The starting design is a 118-residue nanobody that sits across the strands and adjoining loops of a MoaD/ThiS family protein from Thermoprotei. All structures and binding outcomes described here are predicted by computation, not measured.

Target sequence: MTLIKFYGYYREKIGENSIEVRGAYTLQELLEKLKEELKEKKEILFEDGKLKRNILLAVNDDLVSLDNIAEVYISDKDTVSIMPLPSGG

Starting design: QVQLQESGGGLVQAGGSLRLSCAASGTTRIPILSGWYRQAPGKEREFVATITSRGYTGYADSVKGRFTISRDNAKNTVYLQMNSLKPEDTAVYYCAVLLSVSQPTAYWGQGTQVTVSS

Backbone model:
């Protein structure tokens, strides 16, 4: 299972520190499964079926571009982090 | 202690250019994210631009095509090239960095004033 961690605003709104997701091999597949897991809460993270543009998305310690998530491979050893952009104060 | 120092602000006529710099001290780590924010009088601080350690950039719609963020890892410094400046770009500009995913608390500079006259 790949671990998804939530930080800041997203952790507070979702009400979970983390969710485990099975059976994803790419970051795009992981996010589609996350959308299914979140059900009515998916709109906290997604807009028009895509992650909101102000999300920082990381695999382990590396931030990834939201434009290439289908090309990012993940494993059971990876942690995917969902964080807000720093707010100004 | 990580400290950020902005520089390069000033007064410029509309249509002009400025380059801001943000030098990090007290760390040798390259931040996973560096960014610029701004706060105009009477407004909330707003996002301007970010750059990741891998070089991915993001911009606010209001500055796309006019501003460019870049970094020099050897100097642990991030830059904001501001072209085609408008009076509405007048603000105090702040840099911010995020050092790691595991401790996602941002460090902030004290700000540099940019004033664009018409």
């Amino acid at each position: 299972m790949t671990l998804i961690k939530f930080y800041g605003y997203y952790r507070e709104k979702i009400g979970e520190n983390s969710i485990e997701v099975r059976g994803a091999y790419t970051l795009q597949e992981l996010l589609e499964k996350l959308k299914e897991e979140l059900k009515e809460k998916k709109e906290i993270l997604f807009e028009d079926g895509k992650l909101k543009r102000n999300i920082l998305l990381a695999v382990n310690d590396d931030l990834v571009s939201l434009d290439n998530i289908a090309e990012v491979y993940i494993s059971d050893k990876d942690t995917v982090s969902i964080m807000p952009l720093p707010s100004g104060g | 202690q990580v400290q950020l120092q902005e520089s390069g602000g000033g007064l410029v006529q509309a249509g002009g250019s400025l380059r801001l710099s943000c030098a990090a001290s007290g760390t040798t780590r390259i931040p996973i994210l560096s960014g610029w924010y701004r706060q105009a009088p009477g407004k909330e601080r707003e996002f301007v631009a970010t750059i990741t350690s891998r070089g991915y950039t993001g911009y606010a719609d209001s500055v796309k095509g006019r501003f460019t963020i870049s970094r020099d890892n050897a100097k642990n410094t991030v830059y904001l090239q501001m072209n085609s400046l408008k009076p509405e770009d007048t603000a105090v500009y702040y840099c911010a960095v995020l050092l790691s995913v595991s401790q996602p608390t941002a460090y902030w500079g004290q700000g540099t004033q940019v004033t664009v006259s018409s």

Numbering is sequential along each chain and follows no antibody scheme. The binder's Ile32 and Leu33 (CDR1) and Thr52 (CDR2) gather around target Leu63, while Arg54 forms a salt bridge with target Asp62. In CDR3, Val101 rests on target Asp61 and Met83, and Pro104 on target Tyr7. Framework residues Tyr37, Arg45, Phe47 and Trp108 receive the target's C-terminal tail, from Leu85 to Gly88. Each round mutates the parent, the best design so far.

## Round 1: Position 56

With Tyr56→Phe in CDR2, the design ranks about the same, and the parent stays. Either ring lies against target Ser65, so the hydroxyl appears to add little.

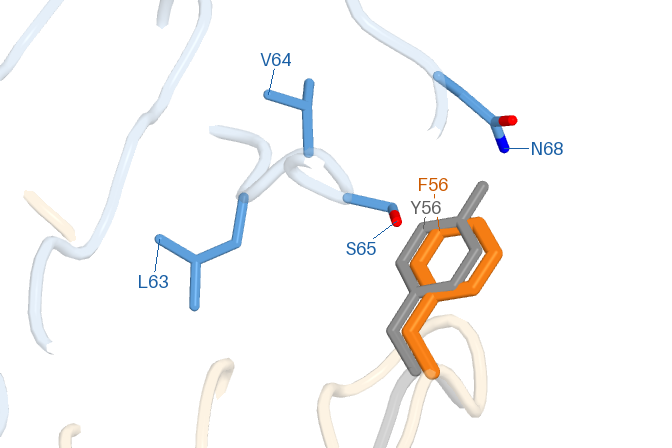
Tyr56→Phe near target Ser65, with the old side chain in gray, the new one in orange and target residues in blue. The close-ups each come from a single predicted structure, whose polar contacts are dashed; only those that persist from model to model count as bonds in the text.

## Round 2: Positions 52 and 53

Thr52→Trp and Ser53→Arg in CDR2 together have a positive predicted effect, giving a new parent. Threonine reaches only target Leu63, whereas the broad indole also covers Val64 and Ser65. Arginine replaces a serine with no steady partner, forming salt bridges to target Asp61 and Asp62 and a hydrogen bond to the Asp61 backbone. Binder Val101 also gains contact with target Ala58 and a backbone hydrogen bond to Asp61. Both wider burial and complementary charge may help, but this round cannot separate them.

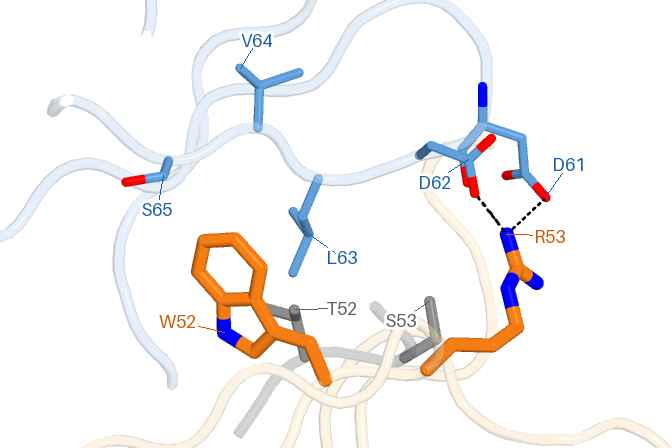
Thr52→Trp and Ser53→Arg with the target loop from Asp61 to Ser65.

## Round 3: Position 104

Pro104→Leu in CDR3 ranks worse and is dropped. Proline touches target Tyr7 and Met83, but leucine keeps only Tyr7, and binder Val101 trades target Ala58 for Tyr7. The rigid proline may hold CDR3 in a shape that fits the strands.

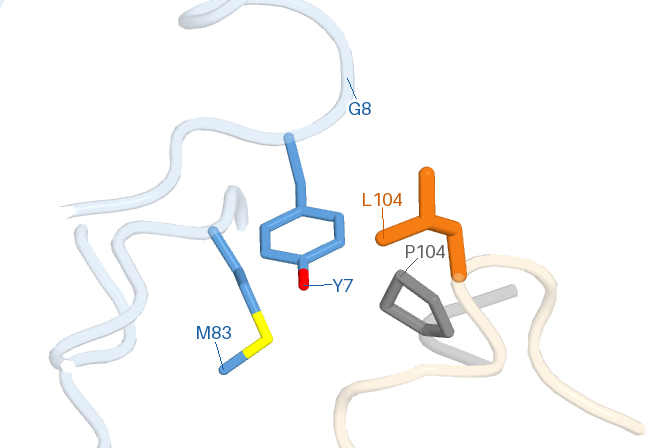
Pro104→Leu beside target Tyr7, Gly8 and Met83.

## Round 4: Position 32

The modelled interaction gets much weaker with Ile32→Asn in CDR1, so isoleucine stays. Asparagine still meets target Leu63 and adds a hydrogen bond to the Asp61 backbone, while binder Pro104 loses target Met83. The new bond probably cannot repay the cost of taking an amide out of water and placing it against leucine.

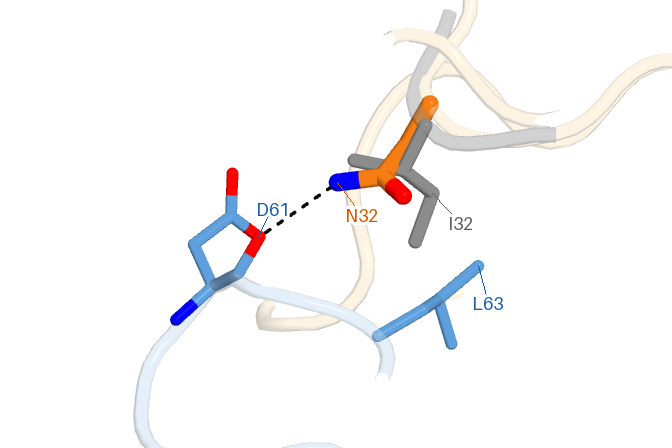
Ile32→Asn beside target Asp61 and Leu63.

## Round 5: Position 33

Leu33→Gly in CDR1 ranks far lower and is discarded. The parent's leucine spans target Leu56 and Leu63, whereas the variant cannot be placed reliably on the target. Removing the side chain plausibly leaves a hydrophobic gap and loosens the loop.

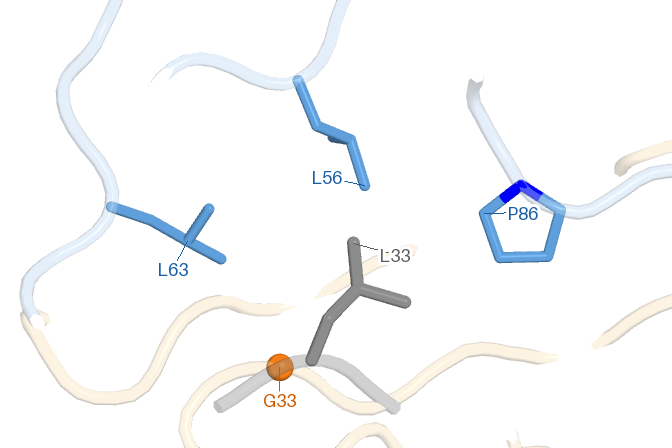
Leu33→Gly with target Leu56, Leu63 and Pro86.

## Round 6: Positions 53 and 104

The variant carrying Arg53→Leu and Pro104→Glu is expected to be a weaker binder and is not kept. Leucine gives up arginine's bonds to target Asp61 and Asp62. Glutamate retains target Tyr7 and forms a salt bridge with Arg11, but loses Met83. The new charge pair seems insufficient to cover the losses, though either mutation could be responsible.

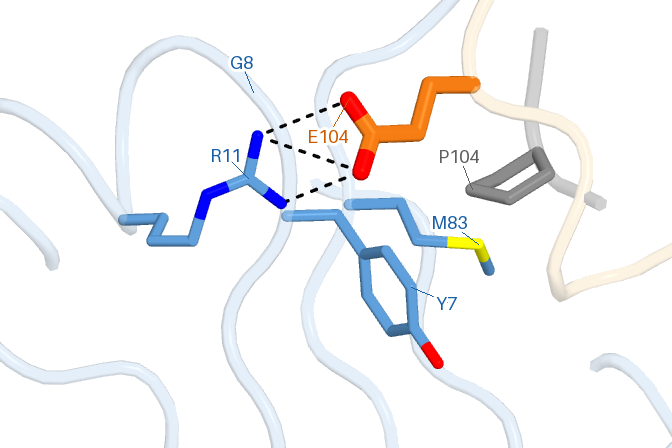
Pro104→Glu with target Tyr7, Arg11 and Met83.

## Round 7: Positions 56 and 101

Combining Tyr56→His with Val101→Ile has a negative predicted effect, and the parent stands. Histidine only grazes target Ser65, where the parent's tyrosine has no steady contact. Isoleucine keeps valine's contacts with target Ala58, Asp61 and Met83 and adds Tyr7, but loses the backbone hydrogen bond to Asp61. Its extra bulk may displace CDR3, although histidine could share the blame.

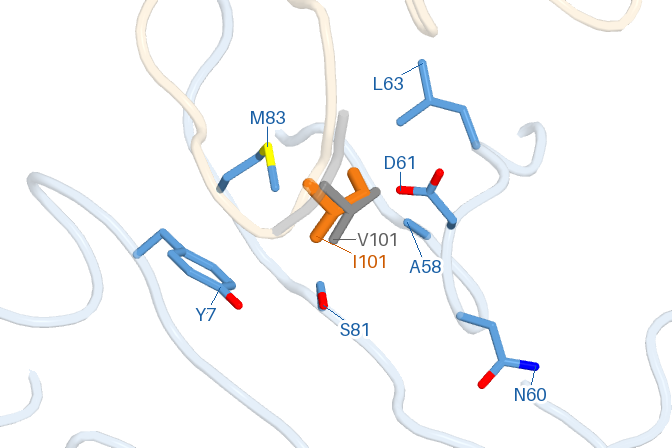
Val101→Ile among target Tyr7, Ala58, Asp61 and Met83.

## Round 8: Position 53

Arg53→Tyr ranks lower, so arginine remains. Tyrosine finds no lasting partner, the links to target Asp61 and Asp62 disappear, and binder Val101 loses its backbone hydrogen bond. This single mutation suggests that the acidic loop prefers a flexible cation to a neutral ring.

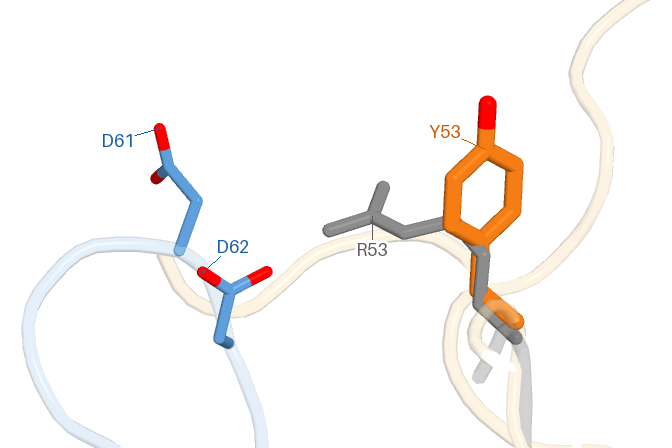
Arg53→Tyr beside target Asp61 and Asp62.

## Round 9: Position 100

The predicted effect of Ser100→Tyr in CDR3 is neutral, and it is not carried forward. Both side chains merely brush target Asp61. A new salt bridge from binder Arg29 to that aspartate brings no evident benefit.

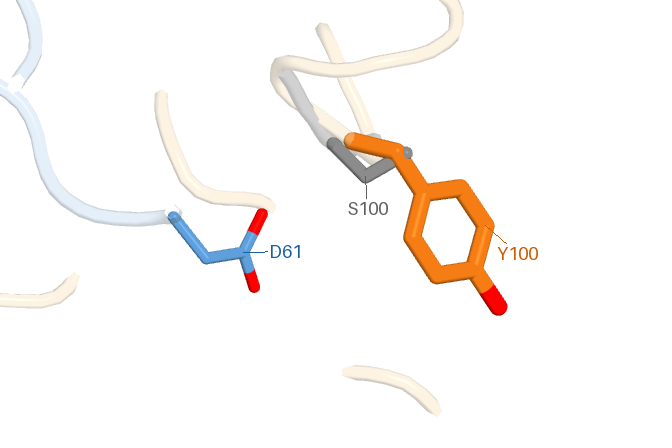
Ser100→Tyr near target Asp61.

## Round 10: Position 33

With Leu33→Tyr the modelled interaction gets stronger, and this variant becomes the parent. Tyrosine keeps target Leu56 and Leu63 and extends to Leu85 and Pro86. The larger ring seems to join the hydrophobic patch to the tail, outweighing the loss of binder Val101's backbone hydrogen bond to target Asp61.

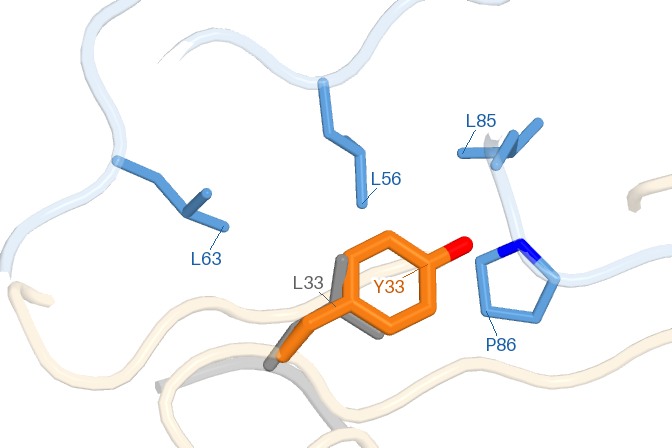
Leu33→Tyr among target Leu56, Leu63, Leu85 and Pro86.

## Round 11: Position 56

Tyr56→Phe, repeated on the new parent, leaves the ranking essentially unchanged and is not adopted. Both rings now only skim target Ser65, consistent with a peripheral position.

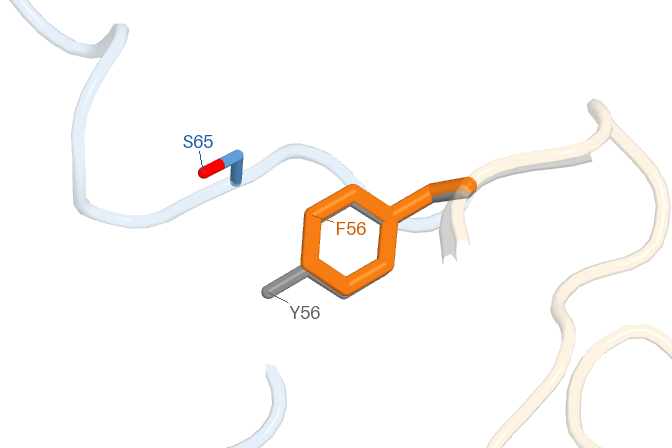
Tyr56→Phe beside target Ser65.

## Round 12: Position 98

Leu98→Ile in CDR3 ranks higher and is carried forward. Both isomers lie against target Pro86, so the contacts do not explain the gain. Branching closer to the backbone might steady the local conformation.

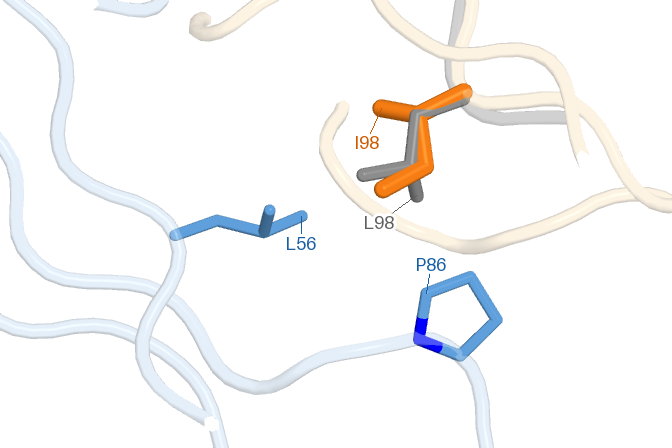
Leu98→Ile with target Leu56 and Pro86.

## Round 13: Position 32

Ile32→Val ranks about level with the parent, which is retained. Valine preserves the contact with target Leu63, while binder Arg53 regains its salt bridge, and Val101 its backbone hydrogen bond, to target Asp61. Read alongside asparagine, this suggests that nonpolar character matters more here than exact size.

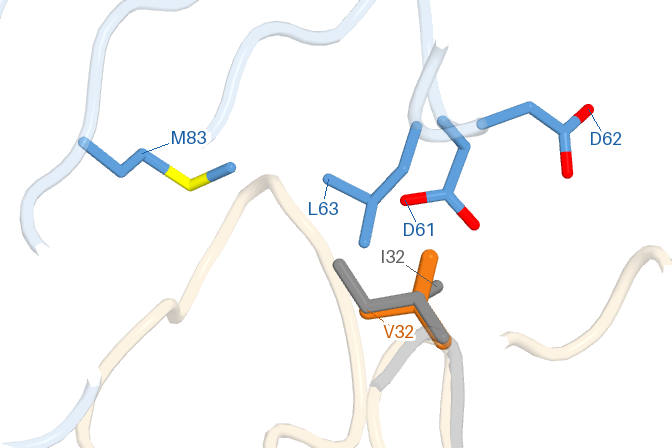
Ile32→Val with target Asp61, Asp62, Leu63 and Met83.

## Round 14: Positions 33 and 53

Tyr33→His together with Arg53→Tyr has a strongly negative predicted effect, and neither is kept. The parent's residues engage the target's leucine patch and acidic loop respectively, but no dependable arrangement emerges for the variant. Tyr53 is already unfavorable in round 8, and a smaller, more polar ring at 33 may compound the damage.

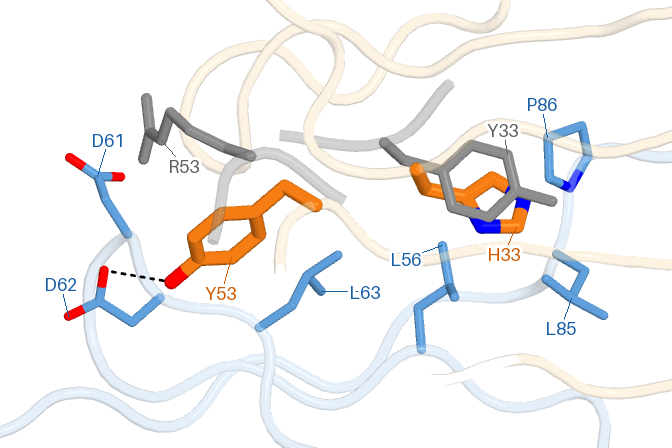
Tyr33→His and Arg53→Tyr with target Leu56, Asp61, Asp62, Leu63, Leu85 and Pro86.

## Round 15: Position 33

The reversion Tyr33→Leu is expected to give a weaker binder, so tyrosine stays. Leucine holds target Leu56, Leu63 and Pro86 but falls short of Leu85, and binder Trp108 loses target Gly88. This supports the inference that tyrosine's reach helps secure the tail.

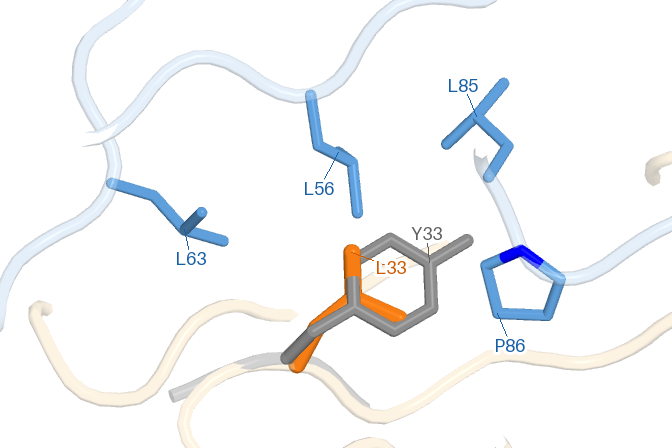
Tyr33→Leu among target Leu56, Leu63, Leu85 and Pro86.

## Round 16: Position 98

Ile98→Asp ranks far worse and is rejected. Isoleucine offers target Pro86 a nonpolar surface, whereas with aspartate the binder's placement becomes uncertain. Burying a carboxylate against the proline ring would probably be costly.

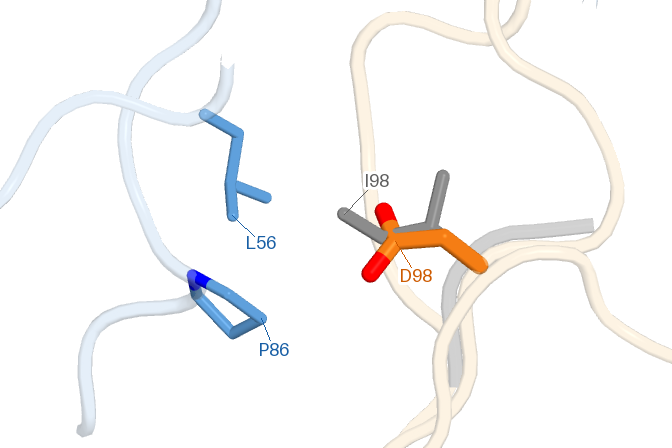
Ile98→Asp, laid onto the parent's pose, near target Leu56 and Pro86.

## Round 17: Positions 33 and 52

When Tyr33→Leu is paired with Trp52→Thr, the modelled interaction gets far weaker, and the parent is unchanged. Position 33 again loses target Leu85, and position 52 keeps Leu63 but gives up Val64 and Ser65. Renewed contacts from binder Tyr37, Phe47 and Tyr56 do not compensate. Because the drop exceeds that for Tyr33→Leu alone, tryptophan appears to contribute in its own right.

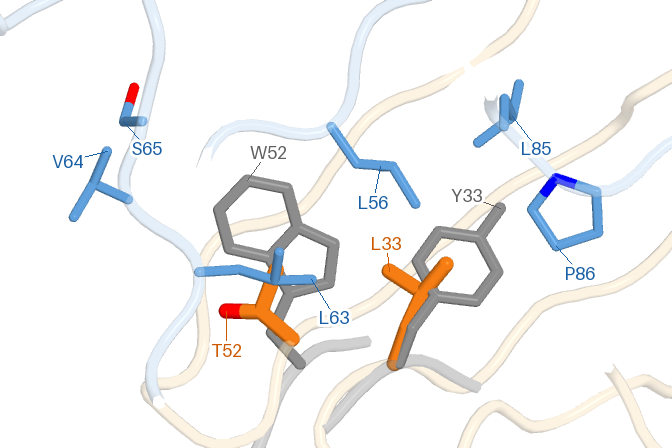
Tyr33→Leu and Trp52→Thr with target Leu56, Leu63, Val64, Ser65, Leu85 and Pro86.

## Round 18: Position 33

Tyr33→Ser ranks much lower and is set aside. Serine loses target Leu56, Leu85 and Pro86 and scarcely reaches Leu63, although binder Arg53 and Val101 recover polar bonds to target Asp61. A hydroxyl without the ring apparently cannot fill this hydrophobic space.

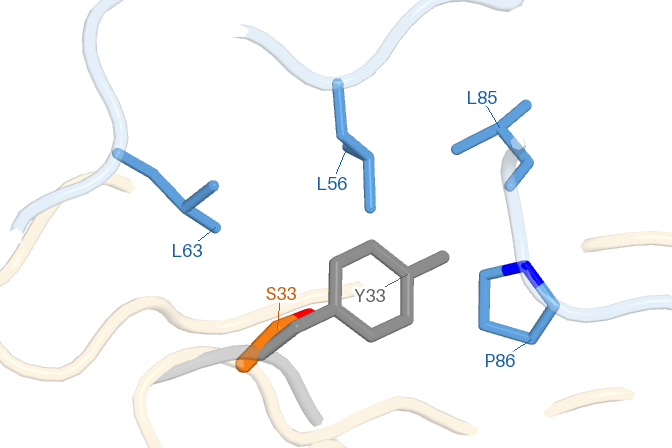
Tyr33→Ser among target Leu56, Leu63, Leu85 and Pro86.

## The final design and the target's preferences

The best design is the parent established in round 12, which carries Leu33→Tyr, Thr52→Trp, Ser53→Arg and Leu98→Ile. It ranks far better than the start, and its interface is predicted with confidence.

Final design: QVQLQESGGGLVQAGGSLRLSCAASGTTRIPIYSGWYRQAPGKEREFVATIWRRGYTGYADSVKGRFTISRDNAKNTVYLQMNSLKPEDTAVYYCAVILSVSQPTAYWGQGTQVTVSS

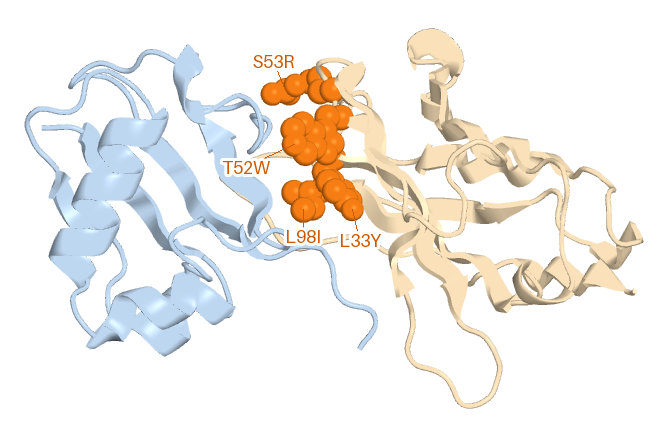
The final complex, with the target in pale blue, the binder in pale orange and side chains that differ from the start as orange spheres.

The predictions favor broad hydrophobic coverage around target Leu56, Leu63, Leu85 and Pro86. On the binder, this means tyrosine at 33 to span the patch, tryptophan at 52 along the neighboring loop, isoleucine or valine at 32, and isoleucine at 98, with framework Trp108 lying along the tail. They also favor arginine at 53 facing target Asp61 and Asp62, proline at 104 over the strands and, less certainly, valine at 101.

Binder positions 56 and 100 appear more tolerant, accepting phenylalanine and tyrosine respectively. The changes predicted to be harmful are smaller side chains at 33 or 52, an amide at 32, an acid at 98, and removal of the charge at 53. In these models, extra polar bonds do not make up for lost hydrophobic fit.